Mutations in a nanobody designed against nitrogen regulatory protein P-II

Target, nitrogen regulatory protein P-II from Synechococcales: MKKIEAIIRPEALRPLQQALVQIGIPGMSASDVRGLGRQGSQVQLHSGGGLRLDFLRKVRVEIVLEERQEAQVLALIEQVNRTGRIGDGKVFTGPLETAHRIRTAEQGLLAI

Starting nanobody (both chains numbered sequentially): DVQLVESGGGLVQAGGSLGLSCAASGTTSTPLLMGWYRQAPGKQREMVATSVEESITDYADSAKGRFTISRDNAKNTVYLQMNSLKPEDTAVYYCNYLFFKSRADVADYWGQGTQVTVSS

Predicted starting complex, target first:
């Protein structure tokens, strides 16, 4: 069992959700966060120069899944977020030892 | 105007094989996701196989080891090779493609469905 945490652009949330539904990942959580990024501000000669570092609105997505699905999910996250520029976000993955469904007390893969 | 055309369905004996194909027309874009889904009478539509990029595939448990999804990006075509068919595989099979319309929007397209019938 794996947990994926992704920091993505807000506009990428809807395409990501649609793709995840199609591969059978119905559950995800999203939260609004602020990220410190290098939004090309180090090249602002046209605006009078100077480096600017601003917090940007981002979405934090958490997904718990079977290991067999990790590769497709990582590829989808990358494809919906990639622009080739600073601010494309990051994805973190890790093992998850247990999951519990509160309503039914189901555990492990049955709980997700 | 994107259109999906499925082919390859039919009647086959249990233990037999059948190859499905689904070609997209009206676009030159490579899809984000291609997949095969099926719906048996009185049941909900279920995923059978999905492909993200050419080599990243997943299968429903009922299809693993018997079915193989593949794709030809140059022809915008997805295939499903079905071997060791069982009567339980009898269903209408649909293809689904997901395309970007923009950085913030996607569109999915479905084929009309092709009937697969497996006799005992």
């Amino acid at each position: 069992m794996k947990k994926i945490e992704a920091i993505i652009r807000p506009e990428a949330l809807r395409p990501l959700q649609q793709a995840l539904v199609q591969i059978g990942i119905p559950g995800m959580s999203a939260s609004d966060v602020r990220g410190l990024g290098r939004q090309g501000s180090q090249v602002q000669l046209h605006s009078g120069g100077g480096l600017r570092l601003d917090f940007l609105r981002k979405v934090r997505v958490e997904i718990v899944l079977e290991e067999r699905q990790e590769a497709q999910v990582l590829a989808l996250i990358e494809q919906v977020n990639r622009t080739g520029r600073i601010g494309d976000g990051k994805v973190f993955t890790g093992p998850l030892e247990t999951a519990h469904r509160i309503r039914t007390a189901e555990q492990g893969l049955l709980a997700i | 105007d994107v259109q999906l055309v499925e082919s390859g369905g039919g009647l086959v004996q249990a233990g037999g094989s059948l190859g499905l194909s689904c070609a997209a027309s009206g676009t030159t874009s490579t899809p984000l996701l291609m997949g095969w889904y099926r719906q048996a009478p009185g049941k909900q539509r279920e995923m059978v196989a999905t492909s993200v990029e050419e080599s990243i595939t997943d299968y429903a448990d009922s299809a693993k080891g018997r079915f193989t999804i593949s794709r030809d990006n140059a022809k915008n075509t997805v295939y499903l090779q079905m071997n060791s068919l069982k009567p339980e595989d009898t269903a209408v099979y649909y293809c689904n493609y997901l395309f970007f319309k923009s950085r913030a929007d996607v569109a999915d397209y479905w084929g009309q469905g092709t009937q697969v019938t497996v006799s005992s």

All structures and binding effects described here were predicted by computation, not measured in the laboratory.

Design 1. Phe100Ile/Val106Tyr was applied to the starting nanobody, which served as the reference until bettered. In CDR3, Phe100 lay against target Val80, and Val106 against target Pro15 and Gln18. By the model's reckoning, the variant was a weaker binder than the reference. Ile100 still met Val80, while Tyr106 left Pro15, reached target Arg14 and hydrogen-bonded to Gln18. The new bond may not have compensated for lost nonpolar contact.

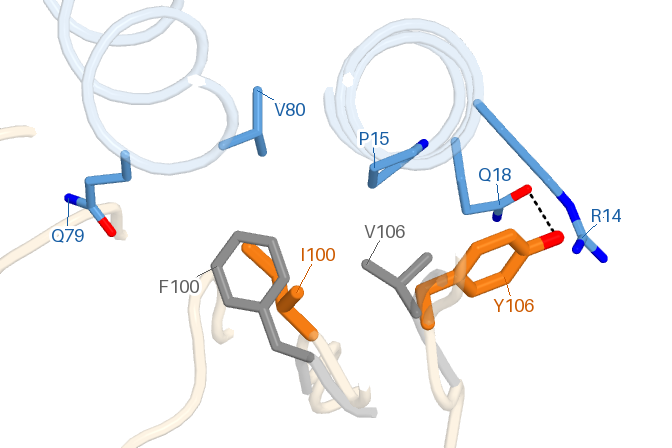
Val106Tyr/Phe100Ile near target Arg14, Pro15, Gln18 and Val80, with old side chains gray, new ones orange and target residues blue. Only one of the repeated predictions is pictured each time, with dashes for its possible hydrogen bonds; some don't hold up in repeat predictions, and the text doesn't count them.

Design 2. Val52Tyr/Asp105Glu altered a CDR2 valine resting on target Gln72 and Leu76, and a CDR3 aspartate grazing target Pro15. Against the target, the variant was predicted to perform far worse than the reference. No reliable complex emerged, perhaps because tyrosine was too large for the space against the helix.

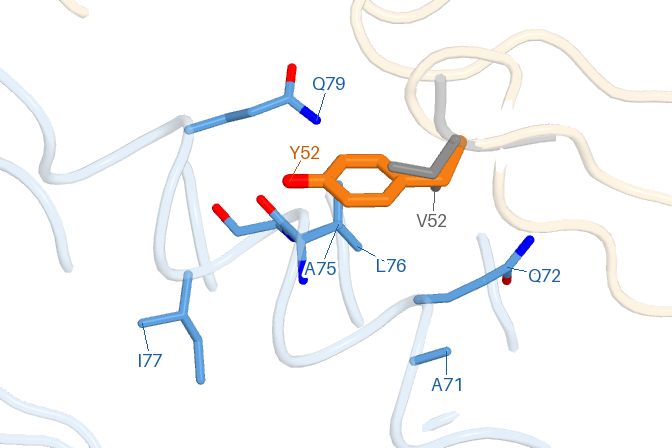
Val52Tyr, superimposed on the reference pose, near target Gln72, Ala75 and Leu76.

Design 3. Asn96Gln/Leu98Val changed two CDR3 residues: Asn96 brushed target Gln22, and Leu98 covered target Ala19. The variant was expected to bind far less avidly than the reference. Its placement was uncertain; the shorter valine may have failed to reach Ala19.

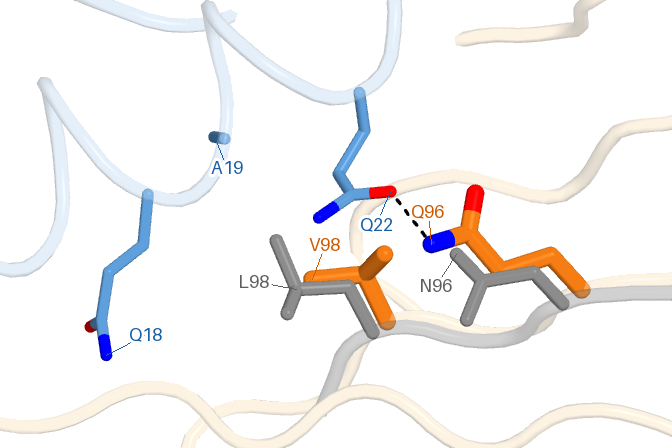
Leu98Val/Asn96Gln near target Gln18, Ala19 and Gln22.

Design 4. Asp58Asn/Leu98Met replaced the leucine over target Ala19 and a CDR2 aspartate that formed a salt bridge with target Arg68 and touched target Gln72. The model rated this a probable improvement, and it became the reference. Asn58 hydrogen-bonded to Arg68 and stayed against Gln72. Met98 spanned target Gln18, Ala19 and Gln22, and binder Asn96 gained a hydrogen bond to Gln22. Methionine's longer, flexible chain plausibly fitted this helix better.

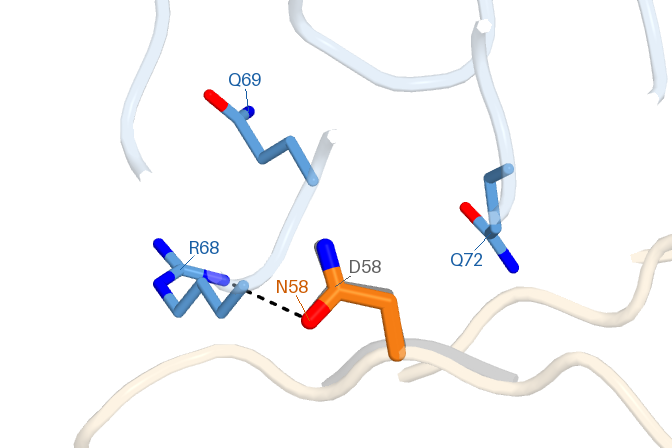
Asp58Asn near target Arg68, Gln69 and Gln72.

Design 5. Asn96Tyr/Arg103Lys exchanged the asparagine bonded to target Gln22 and a CDR3 arginine loosely bordering target Arg9, Glu11, Pro15, Val80 and Thr83. By the model's reckoning, the variant bound about as well as the reference, which was retained. Tyr96 preserved the hydrogen bond, and Lys103 sat near the like charge of target Arg85. Binder Val52 gained target Ala75 while Met98 lost Gln22, so small changes may have cancelled.

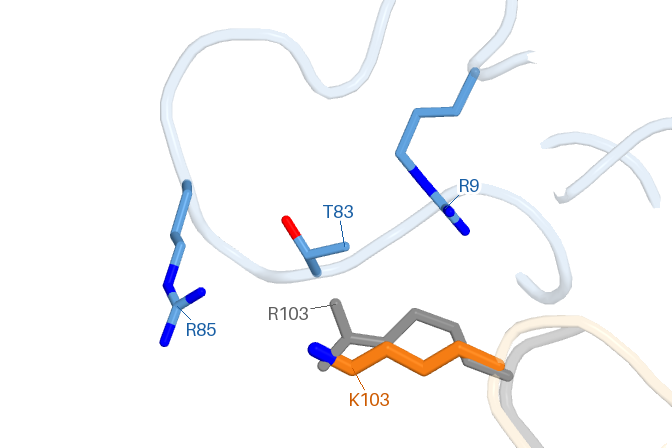
Arg103Lys near target Arg9, Thr83 and Arg85.

Design 6. Thr50Leu/Asn58Tyr changed two CDR2 residues. Thr50 rested on target Ile23 and hydrogen-bonded to target Gln72 through both backbone and side chain; Asn58 contacted target Arg68 and Gln72. Predicted performance was far worse than that of the reference, with no dependable pose. Loss of the threonine hydroxyl or added bulk at either site could have been responsible.

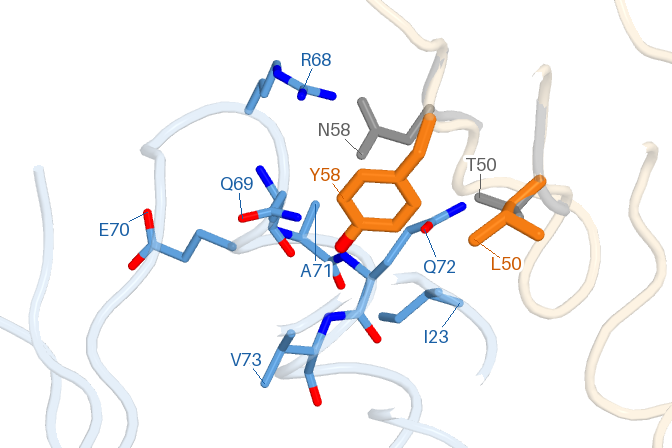
Asn58Tyr/Thr50Leu, superimposed on the reference pose, near target Ile23, Arg68 and Gln72.

Design 7. Ile56Leu/Asn58Gln altered the asparagine bonded to target Arg68 and a CDR2 isoleucine that lay on target Ala71 and Gln72, with a backbone hydrogen bond to the latter. The variant was expected to bind about as avidly as the reference and was not adopted. Leu56 kept Ala71 and the backbone bond but lost its packing on Gln72, while Gln58 made only glancing contacts. The lost interactions apparently mattered little.

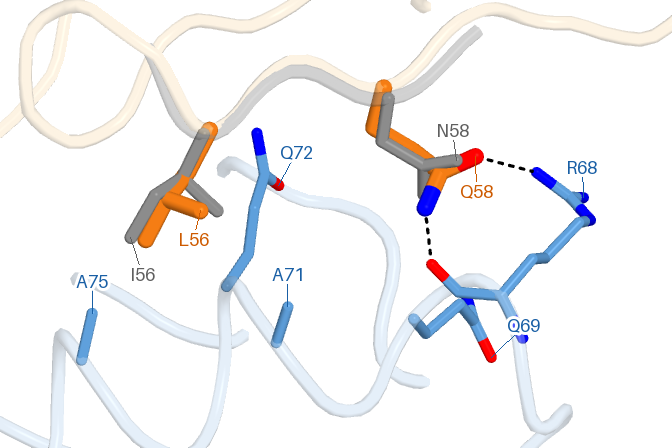
Ile56Leu/Asn58Gln near target Arg68, Ala71 and Gln72.

Design 8. Leu33Tyr/Thr50Ser changed a CDR1 leucine lying against target Gln22 and Ile23, and the threonine bridging target Ile23 and Gln72. The model marked this as probably a far worse binder than the reference and could not place it with confidence. Serine retains a hydroxyl, so the missing methyl group or crowding by Tyr33 may have been the cause.

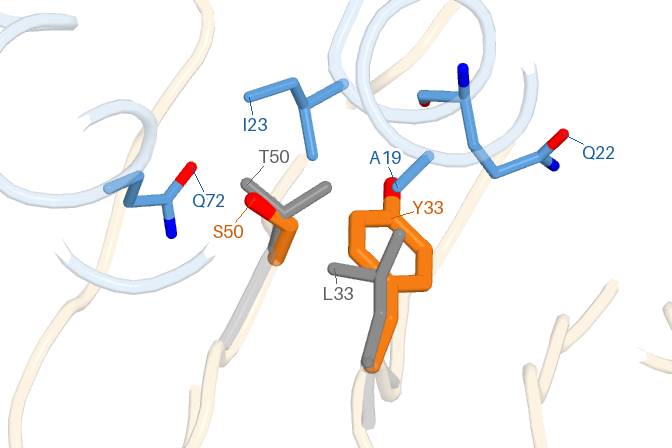
Leu33Tyr/Thr50Ser, superimposed on the reference pose, near target Gln22, Ile23 and Gln72.

Design 9. Asn58Asp/Ala104Ser restored the original aspartate opposite target Arg68 and replaced a CDR3 alanine skirting target Glu11, Arg14 and Pro15. By the model's reckoning, the variant roughly equalled the reference, which stayed in place. The salt bridge returned and Ser104 settled against Glu11, but binder Tyr59 lost a backbone hydrogen bond to Arg68. This suggested that Met98 had contributed more to design 4 than Asn58, unless Ser104 masked a loss.

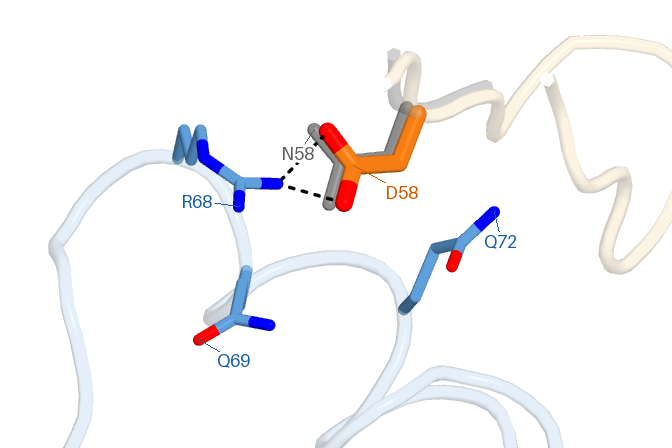
Asn58Asp near target Arg68, Gln69 and Gln72.

Design 10. Thr50Val/Arg103Lys altered the threonine bonded to target Gln72 and the peripheral arginine near target Thr83. Against the target, the variant was predicted to perform far worse than the reference, and no credible pose was found. Lys103 had been tolerated in design 5, which implicated Val50: it has threonine's shape but no hydroxyl to offer Gln72.

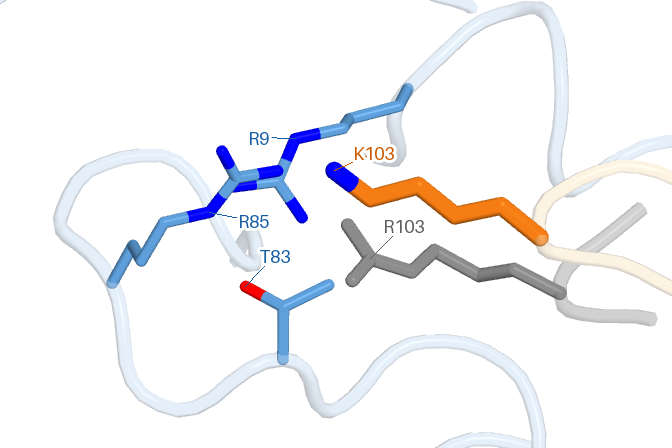
Arg103Lys near target Arg9, Thr83 and Arg85.

Design 11. Thr50Ile/Val106Thr changed the threonine between target Ile23 and Gln72, and the valine on target Pro15 and Gln18. The variant was expected to bind far less avidly than the reference. Its position was unresolved. Isoleucine removed the hydroxyl at 50, while threonine put one on a partly nonpolar patch at 106; either could have hurt.

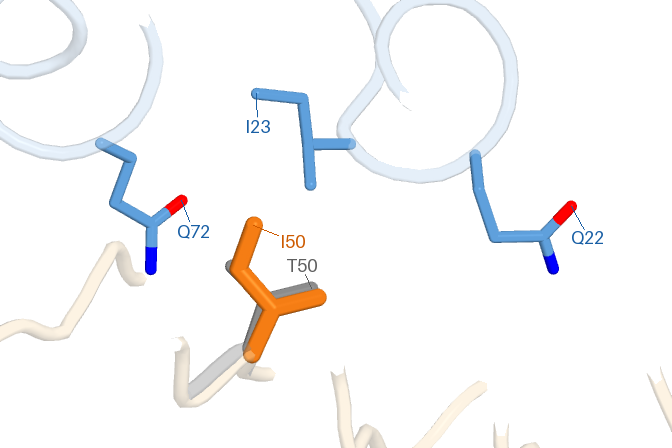
Thr50Ile, superimposed on the reference pose, near target Gln22, Ile23 and Gln72.

Design 12. Val52Thr/Ile56Val altered two CDR2 residues along one target helix, Val52 on Gln72 and Leu76, and Ile56 on Ala71 and Gln72. The model judged this probably a far poorer binder than the reference, with no trustworthy complex. Both mutations reduced nonpolar surface, and a hydroxyl facing Leu76 may have been especially costly.

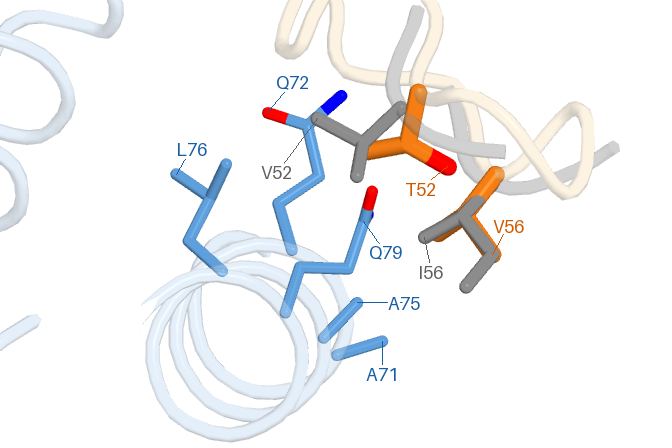
Val52Thr/Ile56Val, superimposed on the reference pose, near target Ala71, Gln72 and Leu76.

Design 13. Ile56Leu/Asp108Ser replaced the isoleucine on target Ala71 and Gln72, and a CDR3 aspartate grazing target Gln22. By the model's reckoning, the variant was a stronger binder, and it became the reference. Leu56 kept the isoleucine's contacts, and Ser108 remained marginal. Binder Leu33 shifted from target Ile23 to Ala19 and Leu76, while Asn58 drew away from Gln72. Repacking or the removal of a charge may have helped, but the contacts gave no clear explanation.

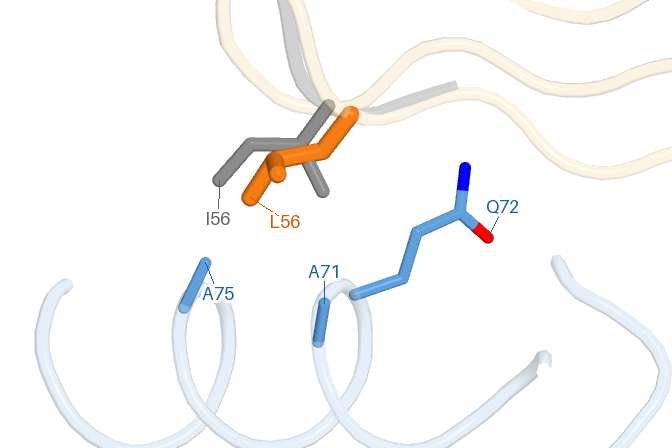
Ile56Leu near target Ala71, Gln72 and Ala75.

Design 14. Thr50Arg/Asn58Lys changed the threonine contacting target Ile23 and Gln72, and the asparagine bonded to target Arg68. The variant was predicted to perform far worse than the reference and could not be docked reliably. Arginine was probably too long for the threonine site, and Lys58 may have repelled Arg68.

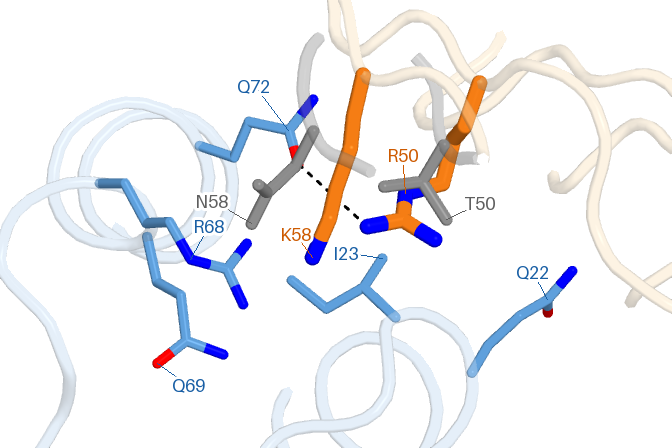
Thr50Arg/Asn58Lys, superimposed on the reference pose, near target Ile23, Arg68 and Gln72.

Design 15. Val52Ile/Leu56Val altered the valine on target Gln72 and Leu76, and the leucine on target Ala71 and Gln72. The variant was expected to bind less avidly than the reference. Both sites kept their contacts and Val56 added target Ala75, but the shifts of binder Leu33 and Asn58 in design 13 were reversed, possibly explaining the decline. That a pose survived with Val56 pointed to Thr52 as the larger problem in design 12.

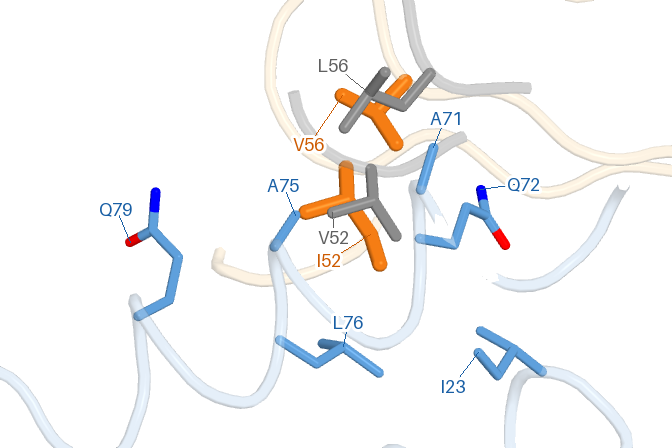
Val52Ile/Leu56Val near target Ala71, Gln72, Ala75 and Leu76.

Design 16. Phe100Leu/Ala104Ser replaced CDR3 residues that by then lay against target Gln79 and Val80 (Phe100) and target Glu11 (Ala104). The model rated this probably a better binder, and it became the reference. Leu100 kept only Val80, and Ser104 stayed on Glu11. Binder Leu32 gained Val80, and framework Trp110 reached target Gln22. The smaller leucine may have let its neighbors approach more closely, although neither mutation was tested alone.

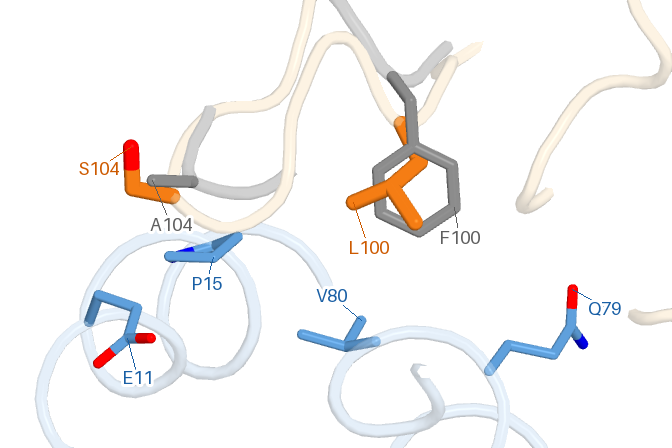
Phe100Leu/Ala104Ser near target Glu11, Gln79 and Val80.

Design 17. Leu32Ser/Thr50Glu changed a CDR1 leucine covering target Leu76, Gln79 and Val80, and the threonine on target Ile23 and Gln72. By the model's reckoning, the variant was a far weaker binder than the reference, with no well-defined pose. Serine probably uncovered a hydrophobic patch, while glutamate would have put a charge beside Ile23.

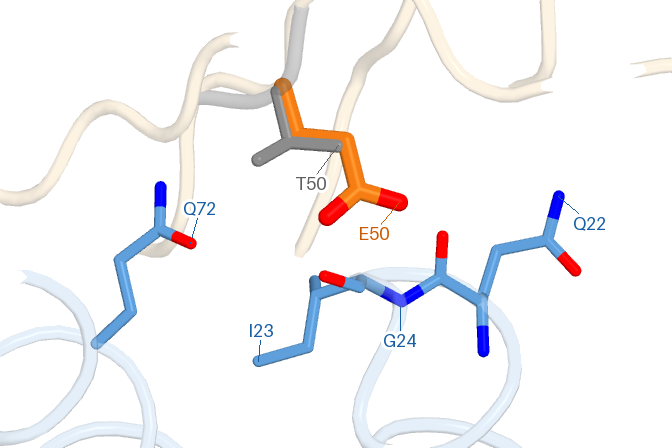
Thr50Glu, superimposed on the reference pose, near target Gln22, Ile23 and Gln72.

Design 16 was the best overall, carrying Ile56Leu/Asp58Asn/Leu98Met/Phe100Leu/Ala104Ser/Asp108Ser. It had a confidently modelled interface and was predicted to bind far better than the starting nanobody.

Final sequence: DVQLVESGGGLVQAGGSLGLSCAASGTTSTPLLMGWYRQAPGKQREMVATSVEESLTNYADSAKGRFTISRDNAKNTVYLQMNSLKPEDTAVYYCNYMFLKSRSDVASYWGQGTQVTVSS

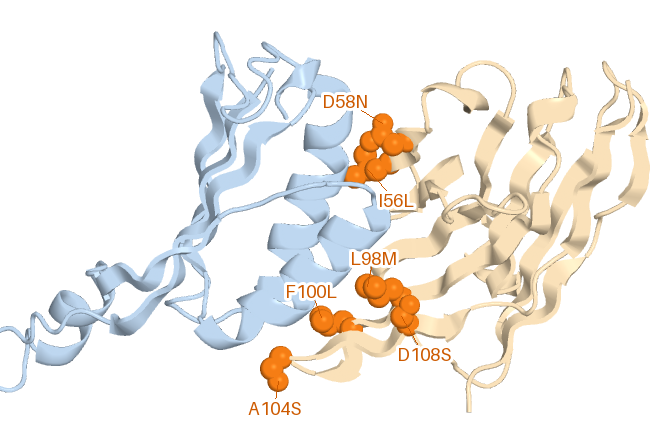
The final complex, with the target pale blue, the binder pale orange and side chains that differ from the start shown as orange spheres.

The predictions favored a binder that covered two target helices with medium-sized nonpolar side chains: Leu32, Val52 and Leu100 over target Leu76 and Val80; Leu33 and Met98 over target Ala19 and Gln22; Leu56 on target Ala71; and Val106 on target Pro15. Hydrogen bonds complemented this packing, from binder Thr50 and the backbone of residue 56 to target Gln72, from Tyr37 and Asn96 to target Gln22, and from Glu53 to target Gln79.

Binder position 50 appeared to need threonine, with both its hydroxyl and its methyl group. Every replacement lost the pose, although each came with a second mutation. Position 58, facing target Arg68, accepted asparagine, aspartate or glutamine, while positions 96 and 103 also allowed some variation. With the same caution about paired mutations, the predictions argued against tyrosine at 33, 52, 58 or 106, small polar residues at 32, 52 or 106, shortening residue 98 to valine, and a positive charge opposite target Arg68.